Side-chain preferences of an antibody Fv modelled against a Slashvirus phage protein

The target was a phage protein from Slashvirus, possibly a single domain of it. The site comprised a central stretch of loop and helix, flanked by part of the N-terminal helix. Every structure described here was computed, and every gain, loss or lack of change was a prediction rather than a measurement.

Target sequence: MRMINMKTIIDTIKEETKTFIAVNGHKPDTVALGAIQRQAIKEYLKTCTFTSDKMLESNVICGLKIVEAITPDQVSVYKELW

Starting Fv: VH: EVKLHQSGAELVNPGASVKISCKAPGYTSTDYFMEWVKQRPGHGLEWIGEIYLKNGNTNYNEKFKDKATFTADTSSNTAYMQLSSLTSDDSAVYYCAKTPDAYWGQGTTVTVSS VL: DIELTQSPSSMYASLGERVTITCKASQDIFNFLNWFQQKPGKSPKTLIYHADLLDDGVPSRFSGSGSGQDYSLIISSLEFEDMGIYYCLQNFDLPATFGGGTKLELK

Predicted structure:
């Protein structure tokens, strides 16, 4: 397992979100995460103080809907067109 | 409705120690964290730290690392918090709470006499 | 440590009134914010986790919103049983920290 922790993933999402807003003029609503990042987030959430089983079953992180990405370490934010 | 049971109120002298227990009756898994929280009169809530019941791993708030010590007895599904070198600032209600699911104990009042 | 500032510290409100309680974090906490209710003489109870997700059994008149540093708890129509103290908690970074609380009383 590579030494990627939750704060590194959050910092990446934060930076990607900032870049997305600068380019597009609006906020993203979705983050595509590779399998490594999804697993790391799930393991972190199990240890979050005062977490809920509902949060562990949700597909939300940092206010963004999580979708699966093919590249194992991918972190990409975007807004779905609806 | 309280699902966790804490030991009773304590009246103690300055400089003494106290050990508070927190039990999850009827819960058979040890795959959870027990959170410890301090509430002083007129003050809010402070997170003291946590212990993972299955293996005894702990995380302490740096503010409390020299005040609180967590232990657990997995056979009885009971967590303990010992508070040492008590002063009047330690007079508070202390809660345990389970993570996940966030069930709380009824609270244990500790009063440090002057 | 991440500081949470709740506003107001206390308030009076009437039955049926819309109530808004705010919580401001000293840094971005990425929706890692819970809301708790503590009724008089009782232990705290989780209302909302991750800024806007209602816990099971919580009445739908409660809602949460916000992002970044600014979060709110909203009671759409105040009921008698909603009296108590409300706390926000951030669980983004250790140590977990609580806001100072908001005492809600009926007029």
């Amino acid at each position: 397992m590579r030494m990627i922790n939750m704060k590194t993933i959050i910092d990446t999402i934060k930076e990607e979100t900032k870049t997305f807003i600068a380019v597009n003029g609006h906020k993203p609503d979705t983050v595509a995460l590779g399998a490594i990042q999804r697993q790391a987030i799930k393991e972190y959430l199990k240890t979050c103080t005062f977490t809920s089983d509902k949060m562990l079953e949700s597909n939300v992180i940092c206010g963004l809907k999580i979708v699966e990405a093919i590249t194992p370490d991918q972190v990409s934010v975007y807004k779905e067109l609806w | 409705e309280v699902k966790l049971h804490q030991s009773g109120a304590e009246l103690v002298n300055p400089g003494a120690s106290v050990k508070i227990s927190c039990k999850a009756p009827g819960y058979t898994s040890t795959d959870y964290f027990m959170e410890w929280v301090k509430q002083r009169p007129g003050h809010g809530l402070e997170w003291i730290g946590e212990i993972y019941l299955k293996n005894g791993n702990t995380n302490y708030n740096e503010k409390f690392k020299d005040k609180a010590t967590f232990t657990a007895d997995t056979s009885s599904n009971t967590a303990y918090m010992q508070l040492s070198s008590l002063t009047s600032d330690d007079s508070a209600v202390y809660y345990c709470a389970k993570t996940p699911d966030a069930y709380w104990g009824q609270g244990t009042t500790v009063t440090v006499s002057s | 440590d991440i500081e949470l500032t709740q506003s107001p510290s206390s308030m009076y409100a009437s039955l049926g009134e819309r109530v808004t309680i705010t919580c401001k974090a000293s840094q971005d906490i990425f929706n890692f914010l819970n809301w708790f209710q503590q009724k008089p003489g009782k232990s705290p109870k989780t209302l909302i986790y991750h800024a806007d997700l209602l816990d099971d059994g919580v009445p739908s008149r409660f809602s949460g919103s916000g992002s970044g540093q600014d979060y709110s708890l909203i009671i759409s129509s105040l009921e008698f049983e909603d009296m108590g103290i409300y706390y926000c908690l951030q669980n983004f970074d250790l140590p977990a920290t609580f806001g100072g609380g908001t005492k809600l009383e009926l007029k």

Residues were numbered sequentially along each chain, not by an antibody scheme. In the starting model, target Phe50 lay among residues from both antibody chains, while the light-chain loops reached target Lys7, Lys14, Tyr44 and Cys62. Each design was built on, and compared with, the best one so far, termed the reference.

Heavy-chain F33Y, in CDR-H1, was predicted to be neutral. Phenylalanine had only grazed target Lys46 and Thr47. Tyrosine rested more firmly on Thr47, but this brought no clear advantage, and the starting design remained the reference.

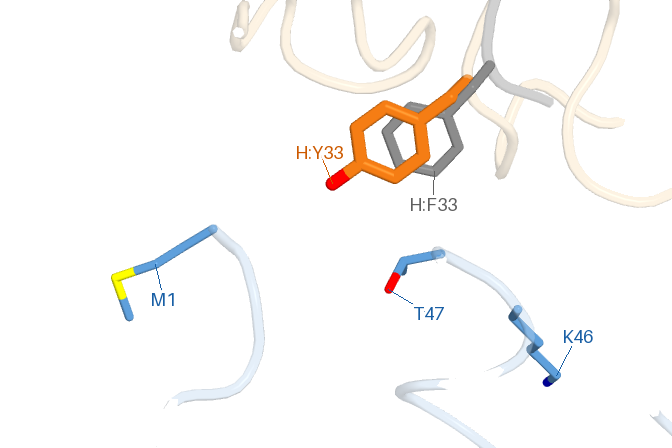
Heavy-chain F33Y near target Lys46 and Thr47, with the old side chain in gray, the new one in orange and target residues in blue. In every panel, a dashed line is a polar contact in that particular model; only those that persist from model to model count as bonds in the text.

Light-chain Y49K was predicted to be strongly deleterious. The framework tyrosine had lain against target Ser52, Lys54 and Met55, whereas the lysine variant could not be docked with confidence. Losing a broad ring and placing a positive charge near Lys54 were both plausible causes.

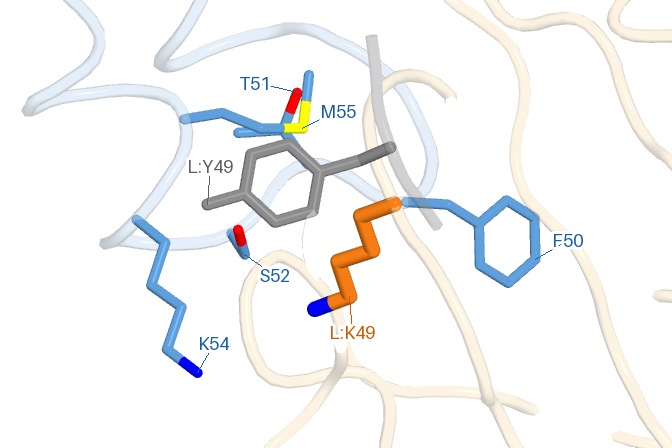
Light-chain Y49K with target Ser52, Lys54 and Met55.

Heavy-chain P100E, in CDR-H3, came out behind in the prediction. Proline had contacted target Thr51, Ser52 and Asp53, and no reliable binding mode emerged with glutamate. The mutation may have loosened the loop while bringing a negative charge toward Asp53.

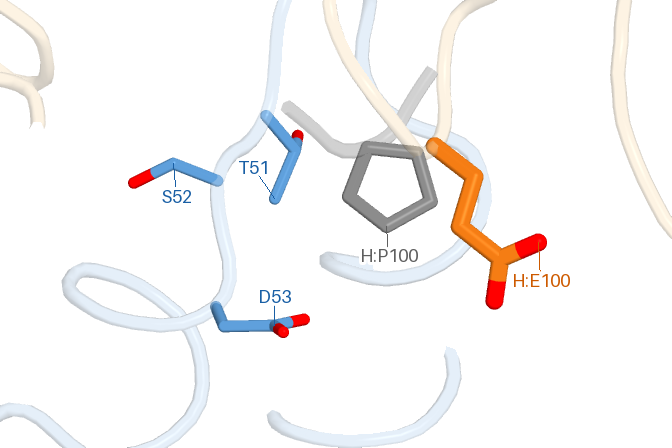
Heavy-chain P100E with target Thr51, Ser52 and Asp53.

At the next position, heavy-chain D101N was predicted to be harmless. Aspartate had formed a main-chain hydrogen bond with target Thr51 but sat near the like-charged Asp53. Asparagine kept that bond, touched Ser52 and hydrogen-bonded to Asp53, while light-chain Phe98 lost contact with target Phe50. Removing the charge was apparently insufficient by itself, and the mutation was not retained.

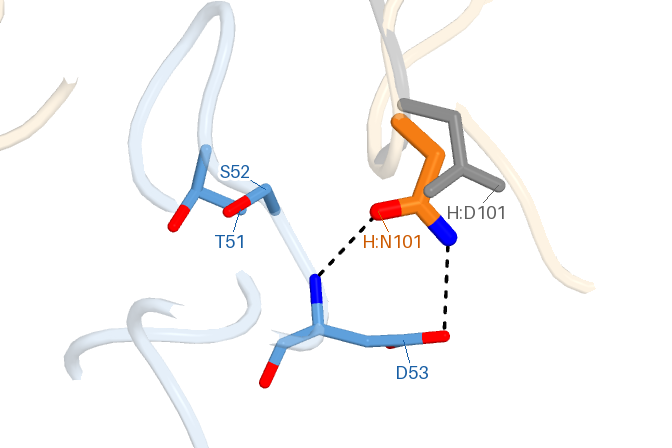
Heavy-chain D101N with target Thr51, Ser52 and Asp53.

Heavy-chain E50W, in CDR-H2, left the prediction essentially level. Glutamate had brushed target Thr47 and Thr49, and the much larger tryptophan only brushed Thr49. Heavy-chain Glu35 gained a hydrogen bond to the target Phe50 backbone, perhaps offsetting contacts lost by light-chain Phe92 and Phe98. The reference was unchanged.

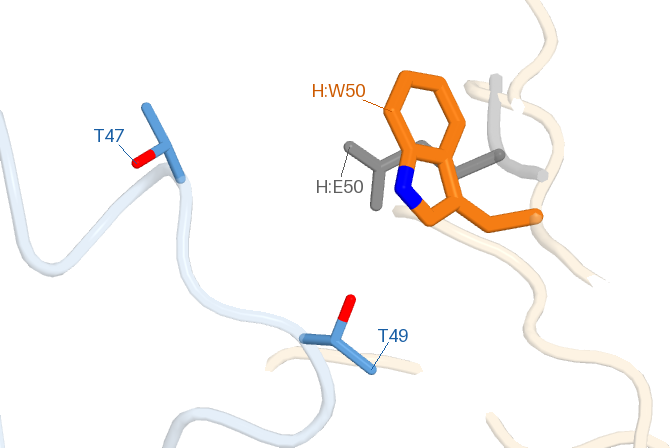
Heavy-chain E50W near target Thr47 and Thr49.

Light-chain F30Y, in CDR-L1, was predicted to be beneficial and became the reference. Tyrosine preserved the ring's packing on target Lys14 and Cys62 but not on Ile10, and light-chain Phe92 lost its hydrogen bond to target Tyr44. These contacts did not explain the gain, although a hydroxyl might suit a partly exposed position beside a lysine.

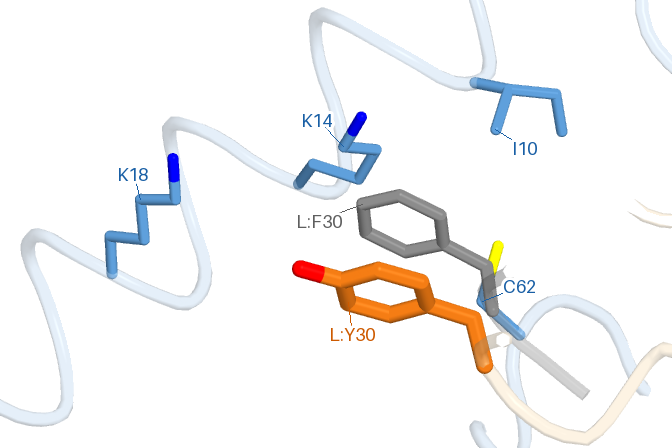
Light-chain F30Y with target Ile10, Lys14, Lys18 and Cys62.

Light-chain N91P, in CDR-L3, was predicted to destabilize the complex. Asparagine had both touched target Thr49 and hydrogen-bonded to its backbone. Proline packed against Cys48 and Thr49 but has no hydrogen-bond donor, suggesting that the extra packing could not replace the polar link.

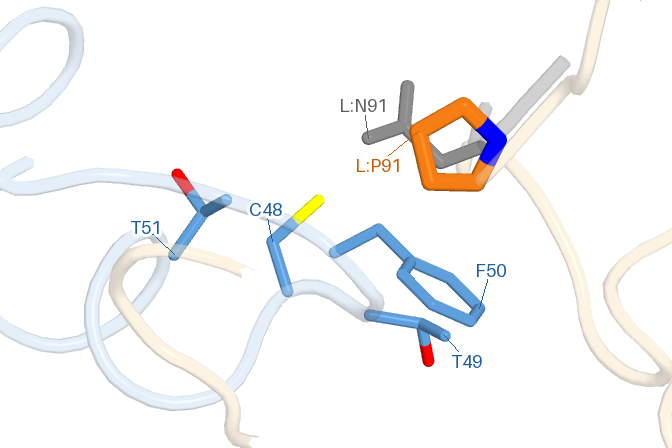
Light-chain N91P with target Cys48, Thr49, Phe50 and Thr51.

The prediction for light-chain L53I, in CDR-L2, was neutral. The contact moved from target Met55 to Lys54, and heavy-chain Glu50 lost a hydrogen bond to target Thr49. Either branched hydrophobic side chain seemed acceptable, and leucine was kept.

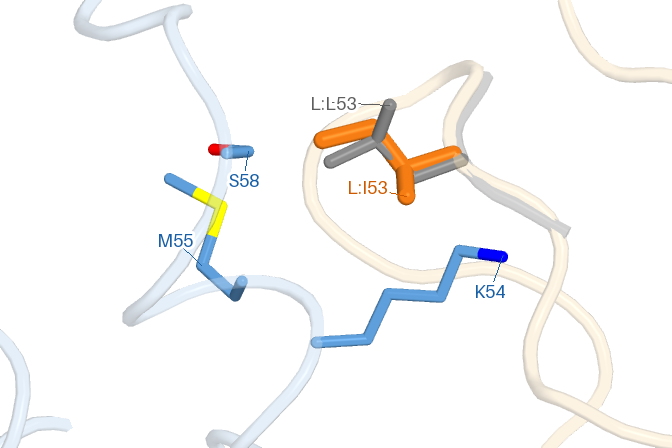
Light-chain L53I with target Lys54, Met55 and Ser58.

Light-chain D93L, in CDR-L3, was predicted to be harmful. Aspartate had formed a salt bridge with target Lys7, whereas leucine lay against Met3. Light-chain Tyr30 also shifted from target Cys62 toward Ile10 and Asp11, and light-chain His50 lost its hydrogen bond to the Cys62 backbone. The charge pair may therefore have helped to position the light chain.

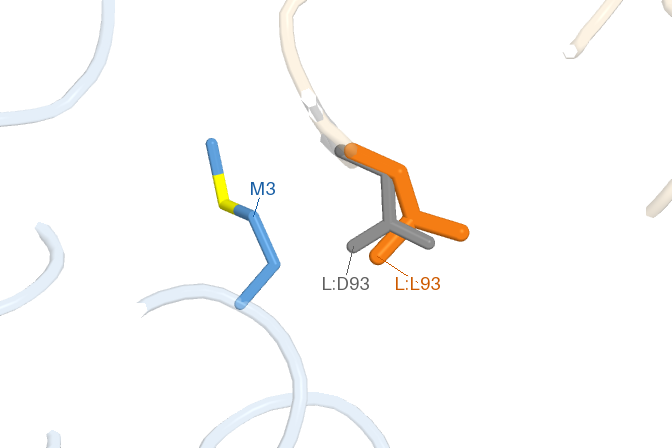
Light-chain D93L near target Met3, with the old binder superimposed on the new pose.

Heavy-chain N57Y, in CDR-H2, came out behind in the prediction. Neither side chain touched the target consistently, though heavy-chain Ala97 lost contact with target Phe50. The cause was unclear and may have been indirect.

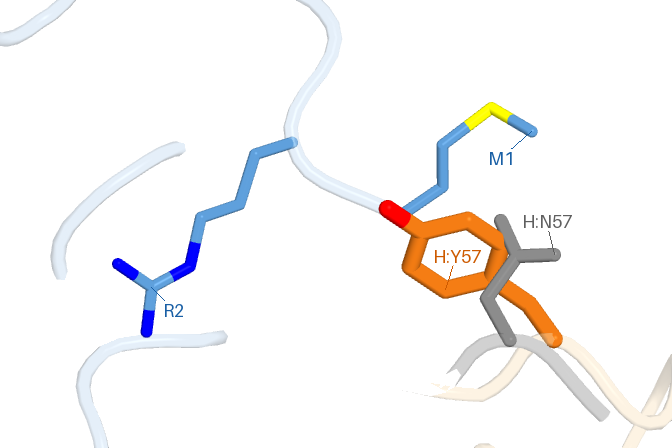
Heavy-chain N57Y with target Met1 and Arg2.

A deleterious effect was predicted for light-chain N31L, in CDR-L1. Asparagine had rested on target Gly63, while leucine found no lasting partner. Despite new contacts elsewhere, light-chain His50 again lost its bond to the target Cys62 backbone. A small polar residue probably suited this stretch of main chain better.

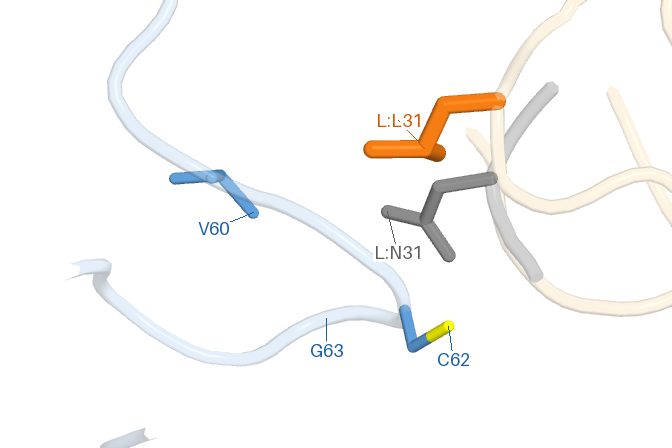
Light-chain N31L with target Val60, Cys62 and Gly63.

Heavy-chain D101G was predicted to stabilize the complex, and joined light-chain F30Y in the reference. Glycine kept the main-chain bond to target Thr51 while giving up aspartate's contacts with Asp53, including the like-charge approach. Heavy-chain Trp47 now reached target Phe50, and heavy-chain Pro100 moved from target Thr51 and Ser52 to Leu56. Since asparagine had been neutral, the benefit probably owed more to space or backbone freedom than to charge removal alone.

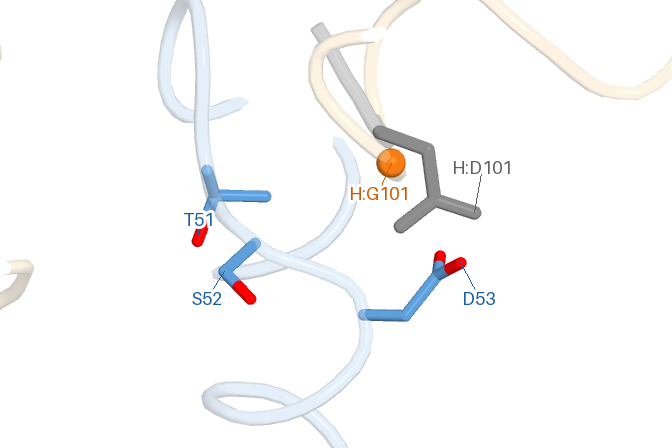
Heavy-chain D101G with target Thr51, Ser52 and Asp53.

Heavy-chain G101P came out far behind in the prediction. Proline touched target Asp53, but the bond to Thr51 disappeared, as did that from heavy-chain Thr99 to the target Phe50 backbone. With no amide hydrogen and a constrained backbone, proline was probably unable to sustain this pairing.

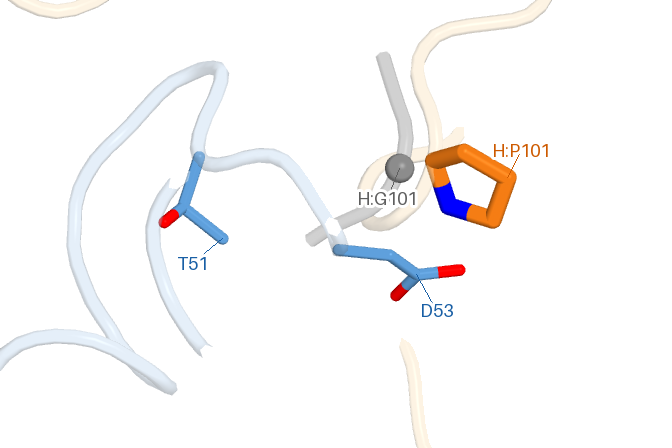
Heavy-chain G101P with target Thr51 and Asp53.

Light-chain F32L, in CDR-L1, was predicted to be very harmful. Phenylalanine had filled a largely hydrophobic patch formed by target Ile10, Tyr44, Cys48 and Ile61. Leucine made only glancing contact with Tyr44 and Leu45, and several interactions elsewhere were lost. Hydrophobicity alone seemed inadequate without the ring's size and shape.

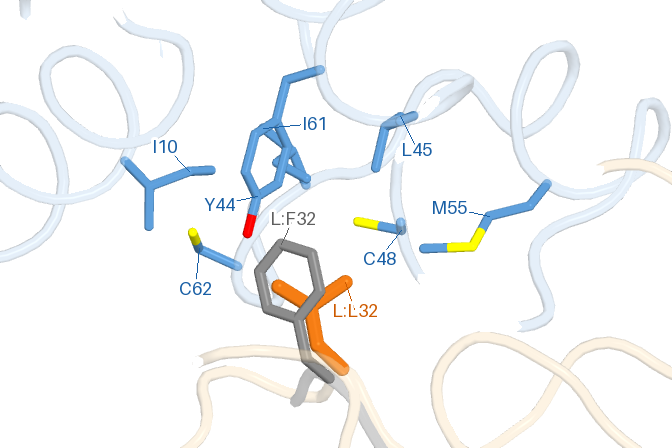
Light-chain F32L with target Ile10, Tyr44, Leu45, Cys48 and Ile61.

Heavy-chain A102S, in CDR-H3, was predicted to be neutral. Both small side chains lay just within reach of target Phe50 and Thr51, and the hydroxyl added no interaction. Alanine was retained.

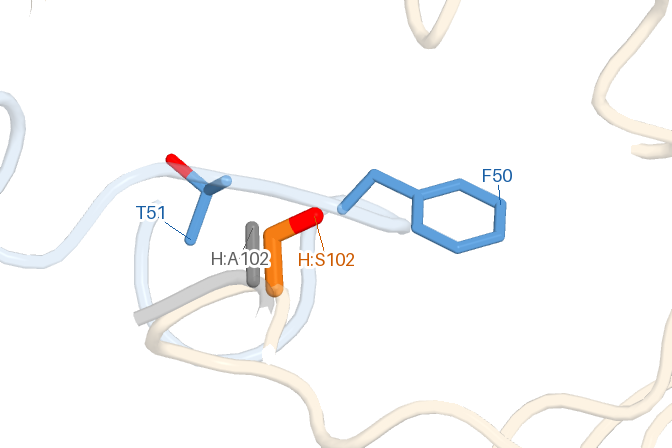
Heavy-chain A102S near target Phe50 and Thr51.

Heavy-chain G101K was predicted to destabilize the complex severely. Lysine preserved the main-chain bond to target Thr51 and lay against Asp53, but formed no salt bridge, and heavy-chain Trp47 lost contact with target Phe50. An opposite charge thus offered no advantage, consistent with a position where space mattered more.

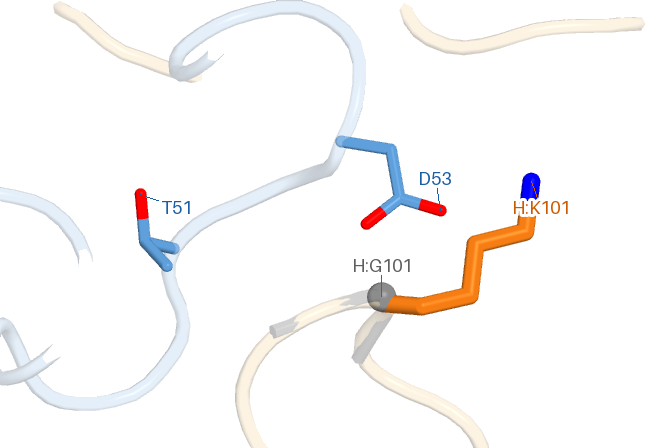
Heavy-chain G101K with target Thr51 and Asp53.

Light-chain N34Y, in CDR-L1, came out far ahead in the prediction and was carried forward. Asparagine had hydrogen-bonded to the backbone of target Phe50. Tyrosine instead packed on Thr51 and bonded to the Ser52 backbone. Heavy-chain Ala102 closed onto target Phe50 and light-chain His50 onto target Val60, although two heavy-chain contacts with target Thr49 and that of light-chain Tyr49 with target Ser52 were lost. The ring probably filled spare room while still supplying a polar partner for the target's main chain.

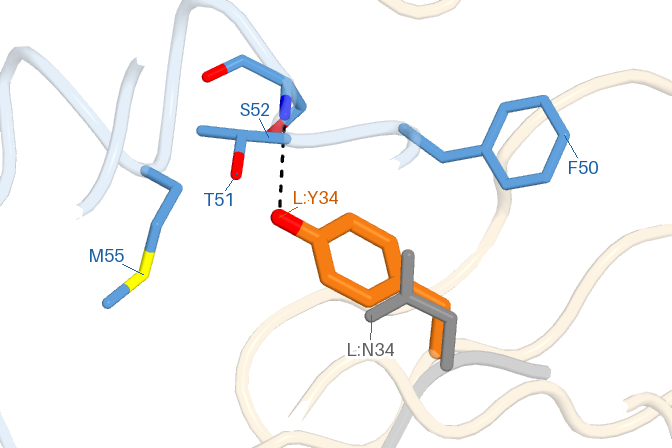
Light-chain N34Y with target Phe50, Thr51, Ser52 and Met55.

The best design overall combined heavy-chain D101G with light-chain F30Y + N34Y. It was predicted to be far better than the starting Fv, and its interface was modelled with confidence.

Final Fv: VH: EVKLHQSGAELVNPGASVKISCKAPGYTSTDYFMEWVKQRPGHGLEWIGEIYLKNGNTNYNEKFKDKATFTADTSSNTAYMQLSSLTSDDSAVYYCAKTPGAYWGQGTTVTVSS VL: DIELTQSPSSMYASLGERVTITCKASQDIYNFLYWFQQKPGKSPKTLIYHADLLDDGVPSRFSGSGSGQDYSLIISSLEFEDMGIYYCLQNFDLPATFGGGTKLELK

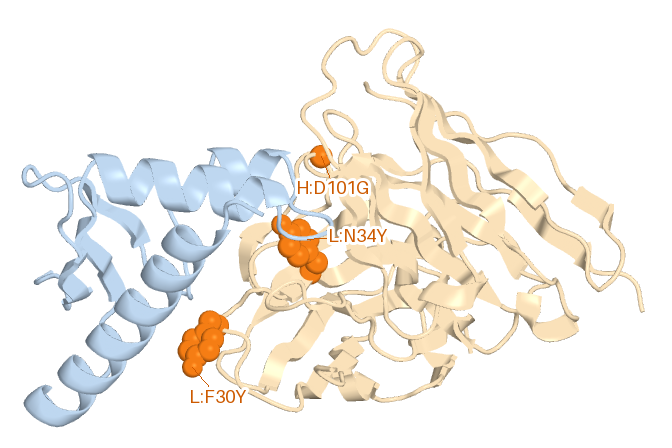
The final complex, with the target in pale blue, the binder in pale orange and side chains differing from the start as orange spheres.

Taken together, the predictions favored a binder that enclosed target Phe50 in a mostly hydrophobic pocket between the two chains and hydrogen-bonded to the backbone from Thr49 to Ser52. Those bonds came from light-chain Asn91 and Tyr34 and heavy-chain Thr99 and Gly101. Around this core, the models preferred light-chain aromatics: Phe32 against target Tyr44 and Ile61, Tyr49 against target Lys54 and Met55, and Tyr30 against target Lys14 and Cys62. They also favored an acid at light-chain 93 opposite target Lys7, a small polar residue at light-chain 31, and a compact Pro100 and Gly101 in the heavy chain.

The changes to avoid, by these predictions, were proline at hydrogen-bonding positions, leucine in place of light-chain Asn31, Phe32 or Asp93, and long charged side chains at light-chain 49 or heavy-chain 100 and 101. Larger aromatics at the heavy-chain periphery, at positions 33, 50 and 57, brought no predicted benefit, and the one at 57 was predicted to be harmful.